The target was a bacterial BFN domain-containing protein.

Target sequence: MDILGLSTSPSSGGAYALILNEVHGNRRLPIIIGTFEAQAIALELEHIKPPRPMTHDLLKNMVQAFGAEVHQVFINDLSEGTFFAKIIYDDNGEEREQDARPSDAIALAVRFDASIYVDSEILEEAGIVSDSEHEGDLSATPKEQKQTEEMSKLEKLESELQTAIDTENYEKAARLRDEIQKLKS

Starting minibinder: GEEALIERFEREGERWLEENDASNEELEEFARRFLRENAGDDEDEAERLYPHFVLYLIEYRRRLRAQ

Modelled complex:
């Protein structure tokens, strides 16, 4: 299963949200990442070339200098709120794996145009359903979500999560996802 | 210090973008010029701030175009 999508925004805060989109479905996986890794991902996506190679450019150059190539990145585990990834690369005809943080792995994947995969169980556990249009088609303002029934707390939180996603408040989106997961235990 | 430099860049960049429709290459040149003129001899600071500055302008331009 391929997930393709990145939404990062430089902010005054510090934490950035990396959003992965399910290619053949409606799920998204938000991952909180560091500023430097977010910058590395954003620069490559925007095709901005710094005057000197930054860390992930240097890492790509070193991998290539040894004749290797990154083929895939696989987000394969979630433990105590931490996501884990593997970089899958070709080493002169042999396929190898390297453990990495998802942020670093994805920074390399975009530089190599490698595929990004997420384990289906992790996407089920930590993923967020992107419900209607991906364009801000009228968030038909549910300004005041009508209380529809007694089971509405989870539905209300999911609506707030969608609003946070639609307004690009990814830090809030990640926090709401965690709260929803507690309720669904 | 660095915070003041960042705030000044953000103000000047926003003003410039409100008056100019700039390509990515022009955003990069604006950031390079600003750093050359204002970061003094601190080349490490300039290299560290450059990605932040360019990405800031890209995001601001995106917001303007969405209006």
């Amino acid at each position: 299963m391929d997930i393709l999508g990145l939404s990062t925004s430089p902010s005054s805060g510090g934490a950035y949200a990396l959003i992965l989109n399910e290619v053949h479905g409606n799920r998204r996986l938000p991952i909180i990442i560091g500023t430097f890794e977010a910058q590395a991902i954003a620069l490559e996506l925007e095709h901005i070339k710094p005057p000197r190679p930054m860390t992930h450019d240097l890492l790509k150059n070193m991998v290539q200098a040894f004749g290797a190539e990154v083929h895939q990145v696989f987000i394969n585990d979630l433990s105590e709120g931490t996501f884990f990834a593997k970089i899958i690369y070709d080493d002169n005809g042999e396929e190898r794996e390297q453990d990495a943080r998802p942020s670093d792995a994805i920074a390399l994947a975009v530089r190599f145009d490698a595929s990004i995969y997420v384990d289906s169980e992790i996407l089920e556990e930590a993923g967020i359903v992107s419900d209607s249009e991906h364009e801000g088609d009228l968030s038909a303002t549910p300004k005041e979500q009508k209380q529809t029934e007694e089971m509405s707390k989870l539905e209300k939180l999911e609506s707030e999560l969608q609003t946070a996603i639609d307004t690009e408040n990814y830090e809030k989106a990640a926090r709401l996802r965690d709260e929803i997961q507690k309720l669904k235990s | 210090g660095e915070e003041a430099l960042i705030e000044r860049f953000e103000r000047e960049g926003e003003r410039w973008l409100e008056e100019n429709d700039a390509s990515n290459e022009e955003l990069e040149e604006f950031a390079r010029r600003f750093l050359r003129e204002n970061a003094g001899d601190d080349e490490d600071e300039a290299e560290r701030l450059y990605p932040h500055f360019v990405l800031y302008l890209i995001e601001y331009r995106r917001r303007l175009r969405a209006q």

All structures and binding outcomes described here were predicted by computer, and none was measured.

Step 1, E28Q+E47R, gave a large predicted loss against the starting design, which served as the reference, meaning the best design so far. Binder Glu28, in helix 2, had rested against target Ile48, while binder Glu47, in helix 3, had grazed target Arg52. The variant could not be placed reliably on the target. Repulsion between two arginines was a plausible cause, though neither change was tested alone.

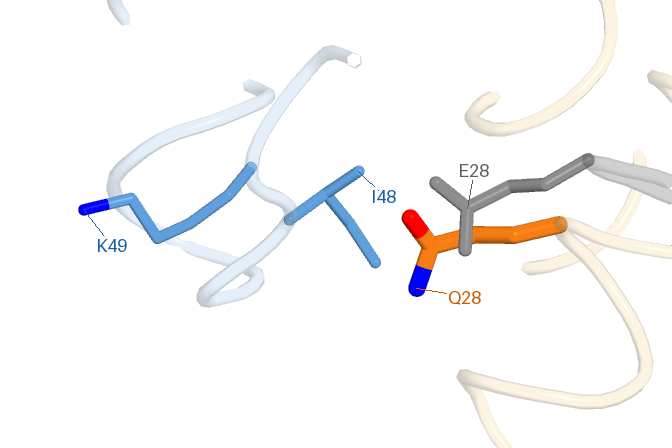
E28Q beside target Ile48 and Lys49, with the old side chain in gray, the new one in orange and target residues in blue. Throughout, dashed lines are the polar contacts of just the one model drawn; a bond that most other predictions lack is treated as absent in the text.

Step 2, G13A+A66R, was inferior by the score and was dropped. Neither binder position, in helices 1 and 3 respectively, made lasting contact with the target before or after. Elsewhere, binder Pro51 left target Leu43, and binder Arg62 lost its salt bridge to target Glu46. The contacts did not explain how these effects arose.

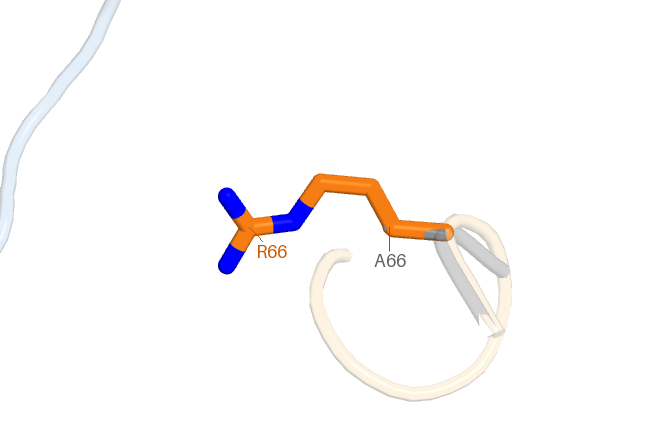
A66R, with the old binder laid onto the new pose and no target residue near enough to draw.

In step 3, V54Y+E59W produced a large predicted loss. Binder Val54 had packed against target Ile48, whereas binder Glu59 had no regular partner. With two bulky rings added to helix 3, no dependable pose emerged. Tyrosine may have been too large for the space that valine filled.

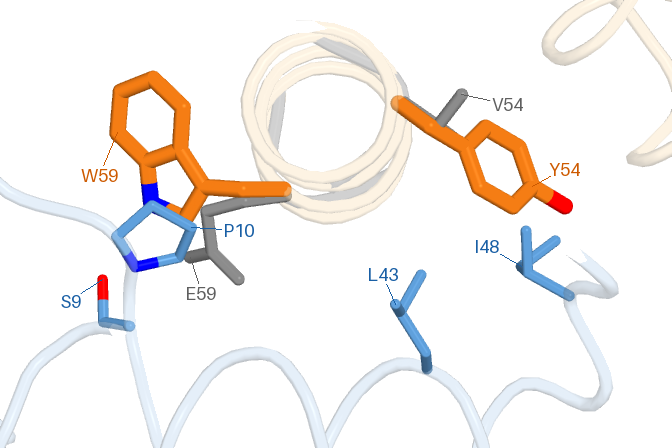
V54Y+E59W laid onto the earlier design's pose, with target Ser9, Pro10, Leu43 and Ile48.

E28D+P51A, in step 4, was far inferior by the score. Binder Glu28 had reached target Ile48, and binder Pro51 had sat against target Leu43 and Met54. Both replacements were smaller and probably offered less surface to these nonpolar residues. The variant's placement was too uncertain to show which change mattered.

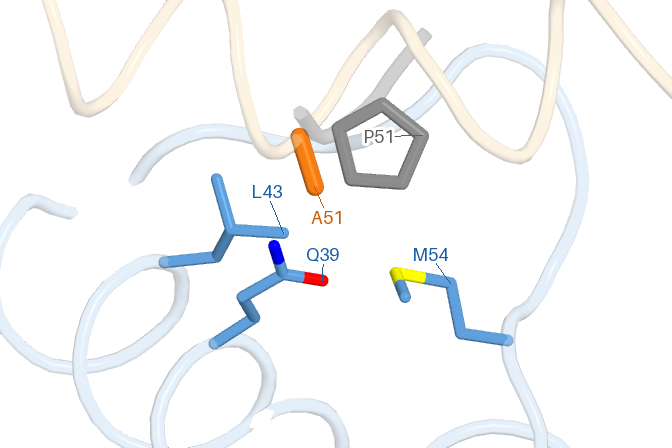
P51A with target Gln39, Leu43 and Met54.

Step 5 paired L55I+R63S, for a large predicted loss. Binder Leu55 had lain against Gln39, Ala42 and Leu43 on a target helix, while binder Arg63 had no consistent contact. No trustworthy complex was found afterward. Isoleucine matches leucine in size but branches nearer the backbone, so shape may have mattered here as well as hydrophobicity.

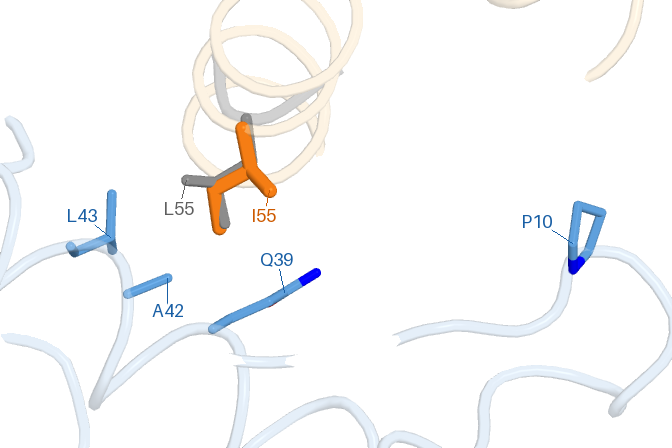
L55I among target Pro10, Gln39, Ala42 and Leu43.

With N24Y+I58N, step 6 was much inferior by the score, leaving the starting design as the reference. Binder Asn24, in helix 2, had hydrogen-bonded to the backbone of target Glu46 and touched target Ile48, and binder Ile58 had packed against both. The variant had no clear pose. Tyrosine probably could not reproduce that short-reach hydrogen bond, and asparagine put a polar group at a nonpolar contact.

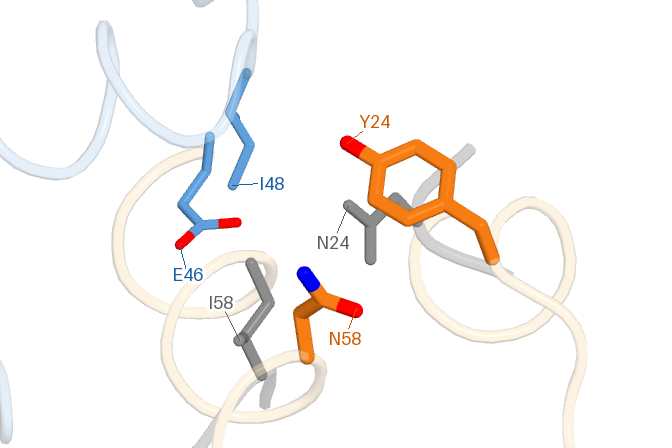
N24Y+I58N next to target Glu46 and Ile48.

Step 7, Y50W+E59M, brought a predicted gain and became the reference. Binder Trp50 covered target Pro50 and Pro51 as tyrosine had, a familiar pairing of aromatic and proline rings. Binder Met59 reached target Leu6 and Ser7, where glutamate had held nothing. The broader ring, the flexible nonpolar chain or both could have helped.

The pose also shifted. Binder Asn24 added a hydrogen bond to target Glu46, binder Val54 met target Leu43, and binder Pro51 traded target Leu43 for Gln39. Binder Leu55 left target Ala42 and Leu43 and now lay against Tyr16, Ala38 and Gln39.

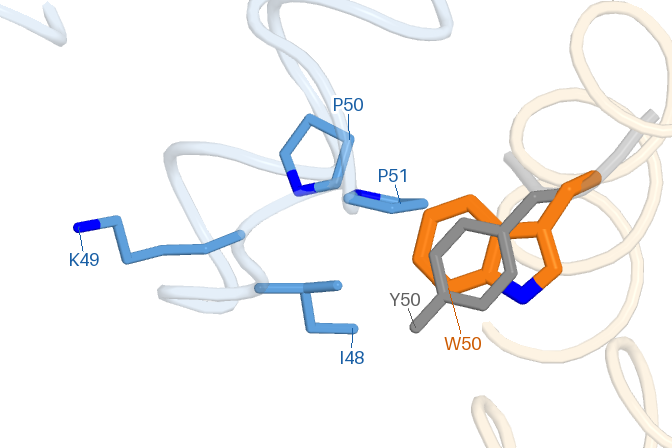
Y50W alongside target Ile48, Lys49, Pro50 and Pro51.

Step 8 tried E28W+E47I and incurred a large predicted loss. Binder Glu28 had leaned on target Ile48, with binder Glu47 just within reach of target Arg52. The altered binder could not be positioned with confidence. Tryptophan may have crowded the target loop, while isoleucine removed a negative charge near the arginine.

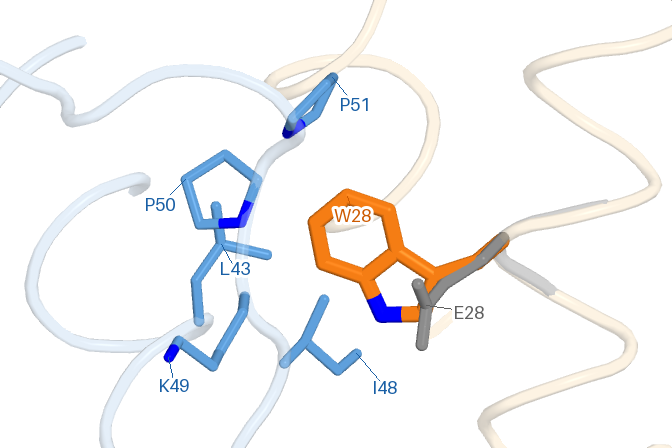
E28W laid onto the earlier design's pose, with target Leu43, Ile48, Lys49, Pro50 and Pro51.

H52Q+I58R made step 9 far inferior by the score. Binder His52 had only brushed target Thr35 and Gln39, but binder Ile58 had fitted against target Glu46 and Ile48. Although arginine could in principle pair with that glutamate, no convincing pose resulted. As with asparagine earlier, losing a compact nonpolar side chain at binder position 58 was a likely cost.

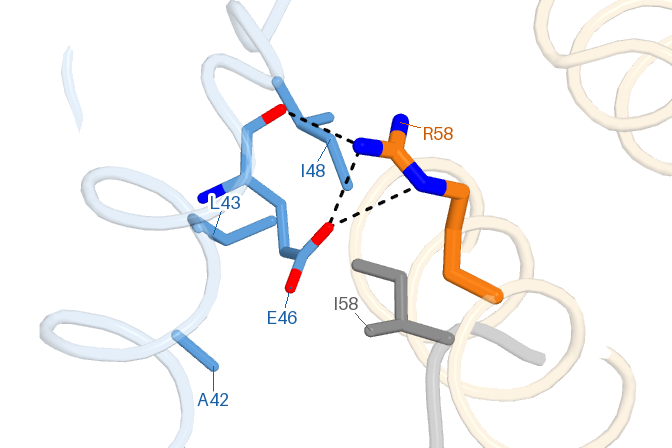
I58R with target Ala42, Leu43, Glu46 and Ile48.

In step 10, N24F+M59H led to a large predicted loss. Binder Asn24 had hydrogen-bonded to target Glu46 and touched Ile48, while binder Met59 had lain on target Leu6 and Ser7. The new arrangement was unresolved. A phenylalanine side chain cannot make those hydrogen bonds, and histidine is stiffer and more polar than methionine, so either change could have hurt.

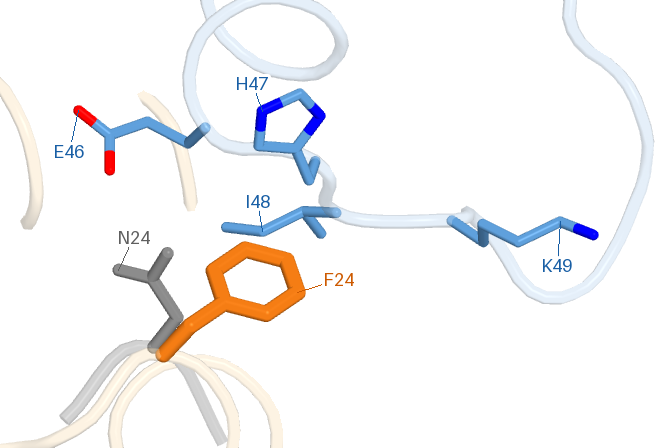
N24F laid onto the earlier design's pose, with target Glu46, His47, Ile48 and Lys49.

Step 11, H52F+L55R, was also much inferior by the score. Binder His52 had been marginal to the interface, whereas binder Leu55 had nestled against target Tyr16, Ala38 and Gln39. The variant lacked a reliable pose. Burying arginine's charge on that uncharged patch seemed the likelier problem, though the phenylalanine could have contributed.

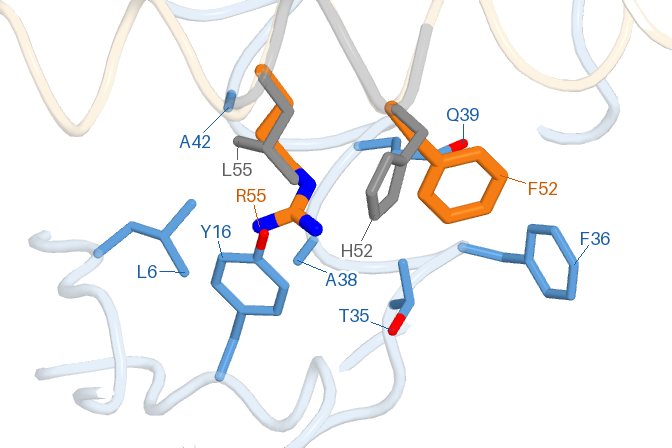
H52F+L55R laid onto the earlier design's pose, with target residues including Tyr16, Thr35, Ala38 and Gln39.

Step 12 combined E28Q+H52F, and the predicted loss was large. Binder Glu28 had packed against target Ile48, and binder His52 had skimmed target Thr35 and Gln39. These modest contacts did not explain why the complex became uncertain. Each change had already appeared in a losing pair, but neither had been isolated.

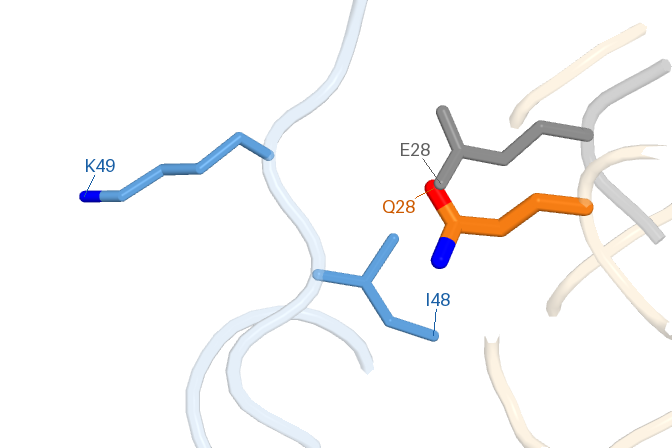
E28Q near target Ile48 and Lys49.

W50Y+M59Q, in step 13, was far inferior to the reference by the score. Binder Tyr50 still covered target Pro50 and Pro51, but binder Gln59 only grazed target Leu6, Ser7 and Thr8, where methionine had packed against the first two. Glutamine and methionine are similar in length, which suggested that nonpolar character mattered at position 59. The smaller ring at position 50 may also have cost something.

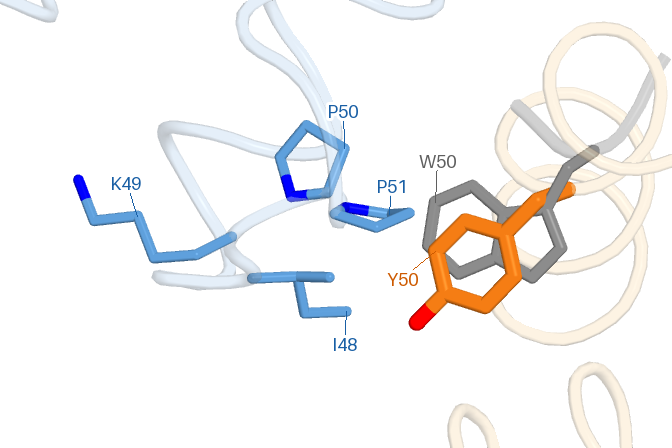
W50Y alongside target Ile48, Lys49, Pro50 and Pro51.

Step 14, E47P+R63L, gave a predicted loss and was not kept. Binder Leu63 reached target Pro10, where arginine had made no lasting contact, and binder Tyr56 and Tyr60 joined it there. Binder Pro47, however, gave up glutamate's light touch on target Arg52. The missing charge, or strain from proline in helix 3, may have outweighed the added packing.

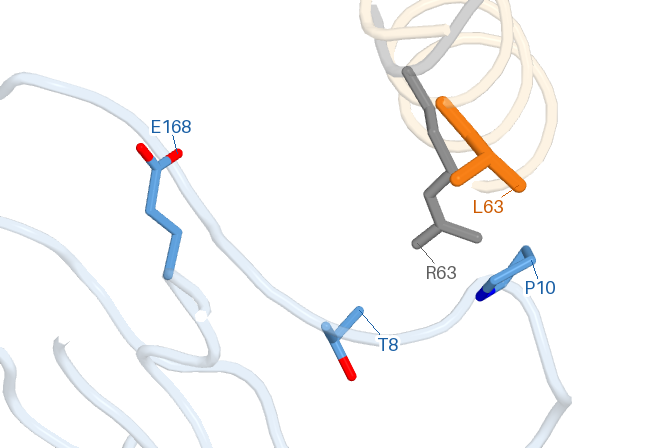
R63L with target Thr8, Pro10 and Glu168.

Step 15, L55F+R62Q, was superior by the score and became the reference. Binder Phe55 kept leucine's contacts with target Tyr16, Ala38 and Gln39 and extended to Ala42. Binder Gln62 preserved arginine's hydrogen bond to the backbone of target Leu6, but not its salt bridge to target Glu46. Fuller coverage by the phenyl ring was a plausible reason, though the credit belonged to the pair.

Elsewhere, binder Trp50 spread onto target Ile48 and Lys49, and binder Asn24 settled against target Glu46. Binder Pro51 parted from target Gln39, and binder Met59 from target Ser7.

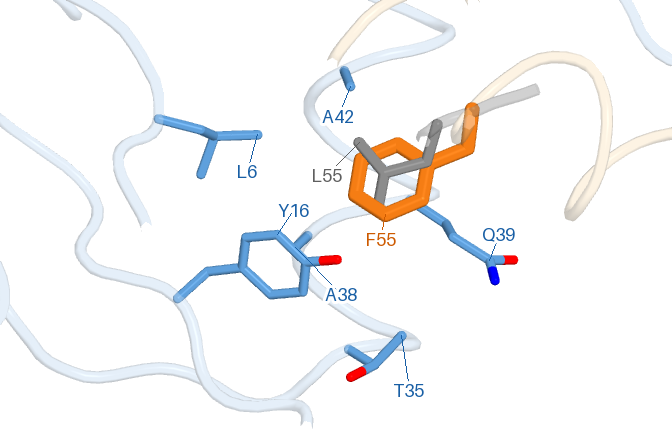
L55F among target Leu6, Tyr16, Thr35, Ala38, Gln39 and Ala42.

In step 16, F55D+Q62V resulted in a large predicted loss. Aspartate put a small, charged group where binder Phe55 had covered target Tyr16, Ala38, Gln39 and Ala42. Valine's side chain could not replace the hydrogen bond from binder Gln62 to the backbone of target Leu6. Either could account for the absence of a credible pose.

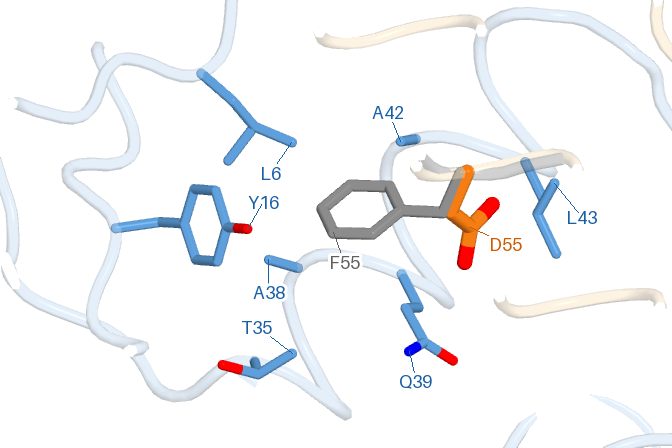
F55D laid onto the earlier design's pose, with target residues including Tyr16, Ala38, Gln39 and Ala42.

F55Y+Q62R left step 17 far inferior by the score. Binder Tyr55 held target Ala38, Gln39 and Ala42 but lost Tyr16. Binder Arg62 regained the salt bridge to target Glu46, while the bond to the backbone of target Leu6 disappeared. Binder Asn24, Trp50 and Met59 also lost packing against target Glu46, Lys49 and Tyr16, respectively. Since earlier references had tolerated Arg62, the added hydroxyl was the stronger suspect, perhaps fitting poorly and displacing the helix.

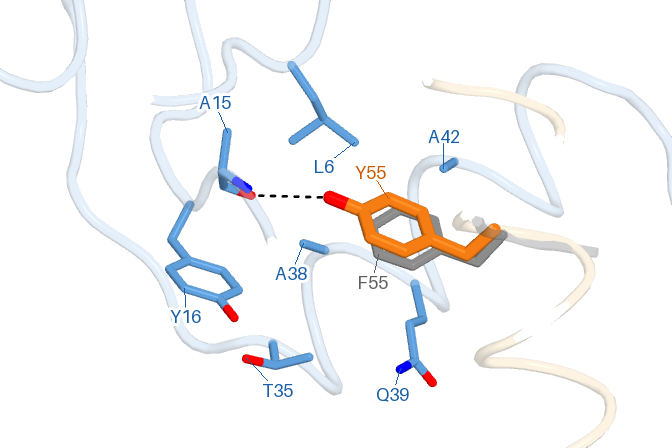
F55Y among target Leu6, Ala15, Tyr16, Thr35, Ala38, Gln39 and Ala42.

Step 18, E28Q+H52R, yielded a predicted gain and was carried forward. Binder Gln28 rested on target Ile48 as glutamate had, and binder Arg52 brushed target Gln39 as histidine had. Binder Trp50 lost its contact with target Lys49. These contacts did not explain the gain. E28Q had appeared in two heavy predicted losses, so the step showed the risk of judging one change by the outcome of a pair.

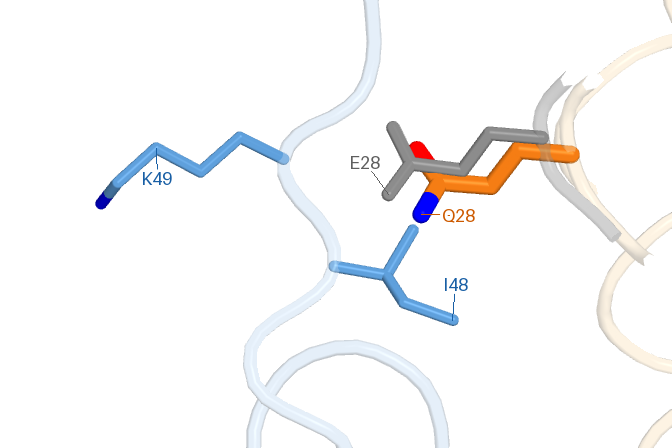
E28Q next to target Ile48 and Lys49.

That design was the best overall, carrying E28Q+Y50W+H52R+L55F+E59M+R62Q. It was far superior to the start by the score, and its interface was predicted with confidence.

Final minibinder: GEEALIERFEREGERWLEENDASNEELQEFARRFLRENAGDDEDEAERLWPRFVFYLIMYRQRLRAQ

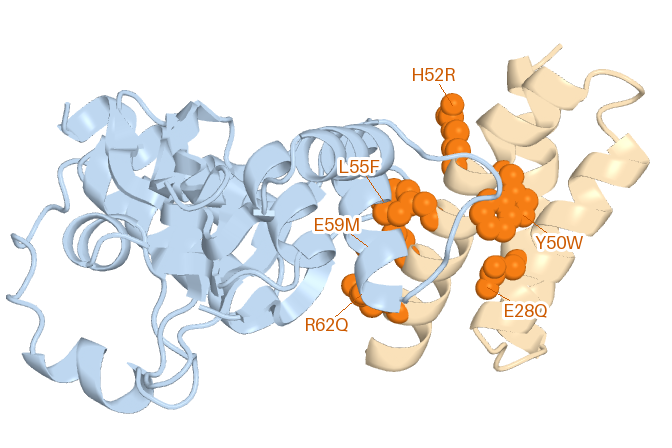
The whole final complex, with the target in pale blue, the binder in pale orange and side chains that differ from the start as orange spheres.

Overall, the predictions favored a nonpolar face along binder helix 3. It offered a broad aromatic, Trp50, to target Ile48, Pro50 and Pro51, and a ring without a hydroxyl, Phe55, to target Tyr16, Ala38, Gln39 and Ala42. Flexible binder Met59 reached target Leu6, Thr8 and Tyr16. Compact side chains filled the rest, with binder Pro51 on target Met54, binder Val54 on target Leu43 and Ile48, and binder Ile58 on target Glu46 and Ile48.

Around that face, the favored design placed polar side chains. Binder Asn24 hydrogen-bonded to target Glu46, binder Gln62 to the backbone of target Leu6, and binder Gln28 lay on target Ile48. The final model also showed salt bridges from binder Glu47 to target Arg52 and from binder Arg61 to target Glu46, with binder Tyr56 resting on target Pro10.

The predictions disfavored designs with aromatics at binder positions 24, 28 or 54, phenylalanine at 52, polar or charged replacements at 55, 58 or 59, or the loss of binder Glu47 or Pro51. Hydrophobicity alone was no guarantee, since designs with Ile55 or Trp59 also fared badly. Because every step made two changes, each of these single-position preferences remained an inference.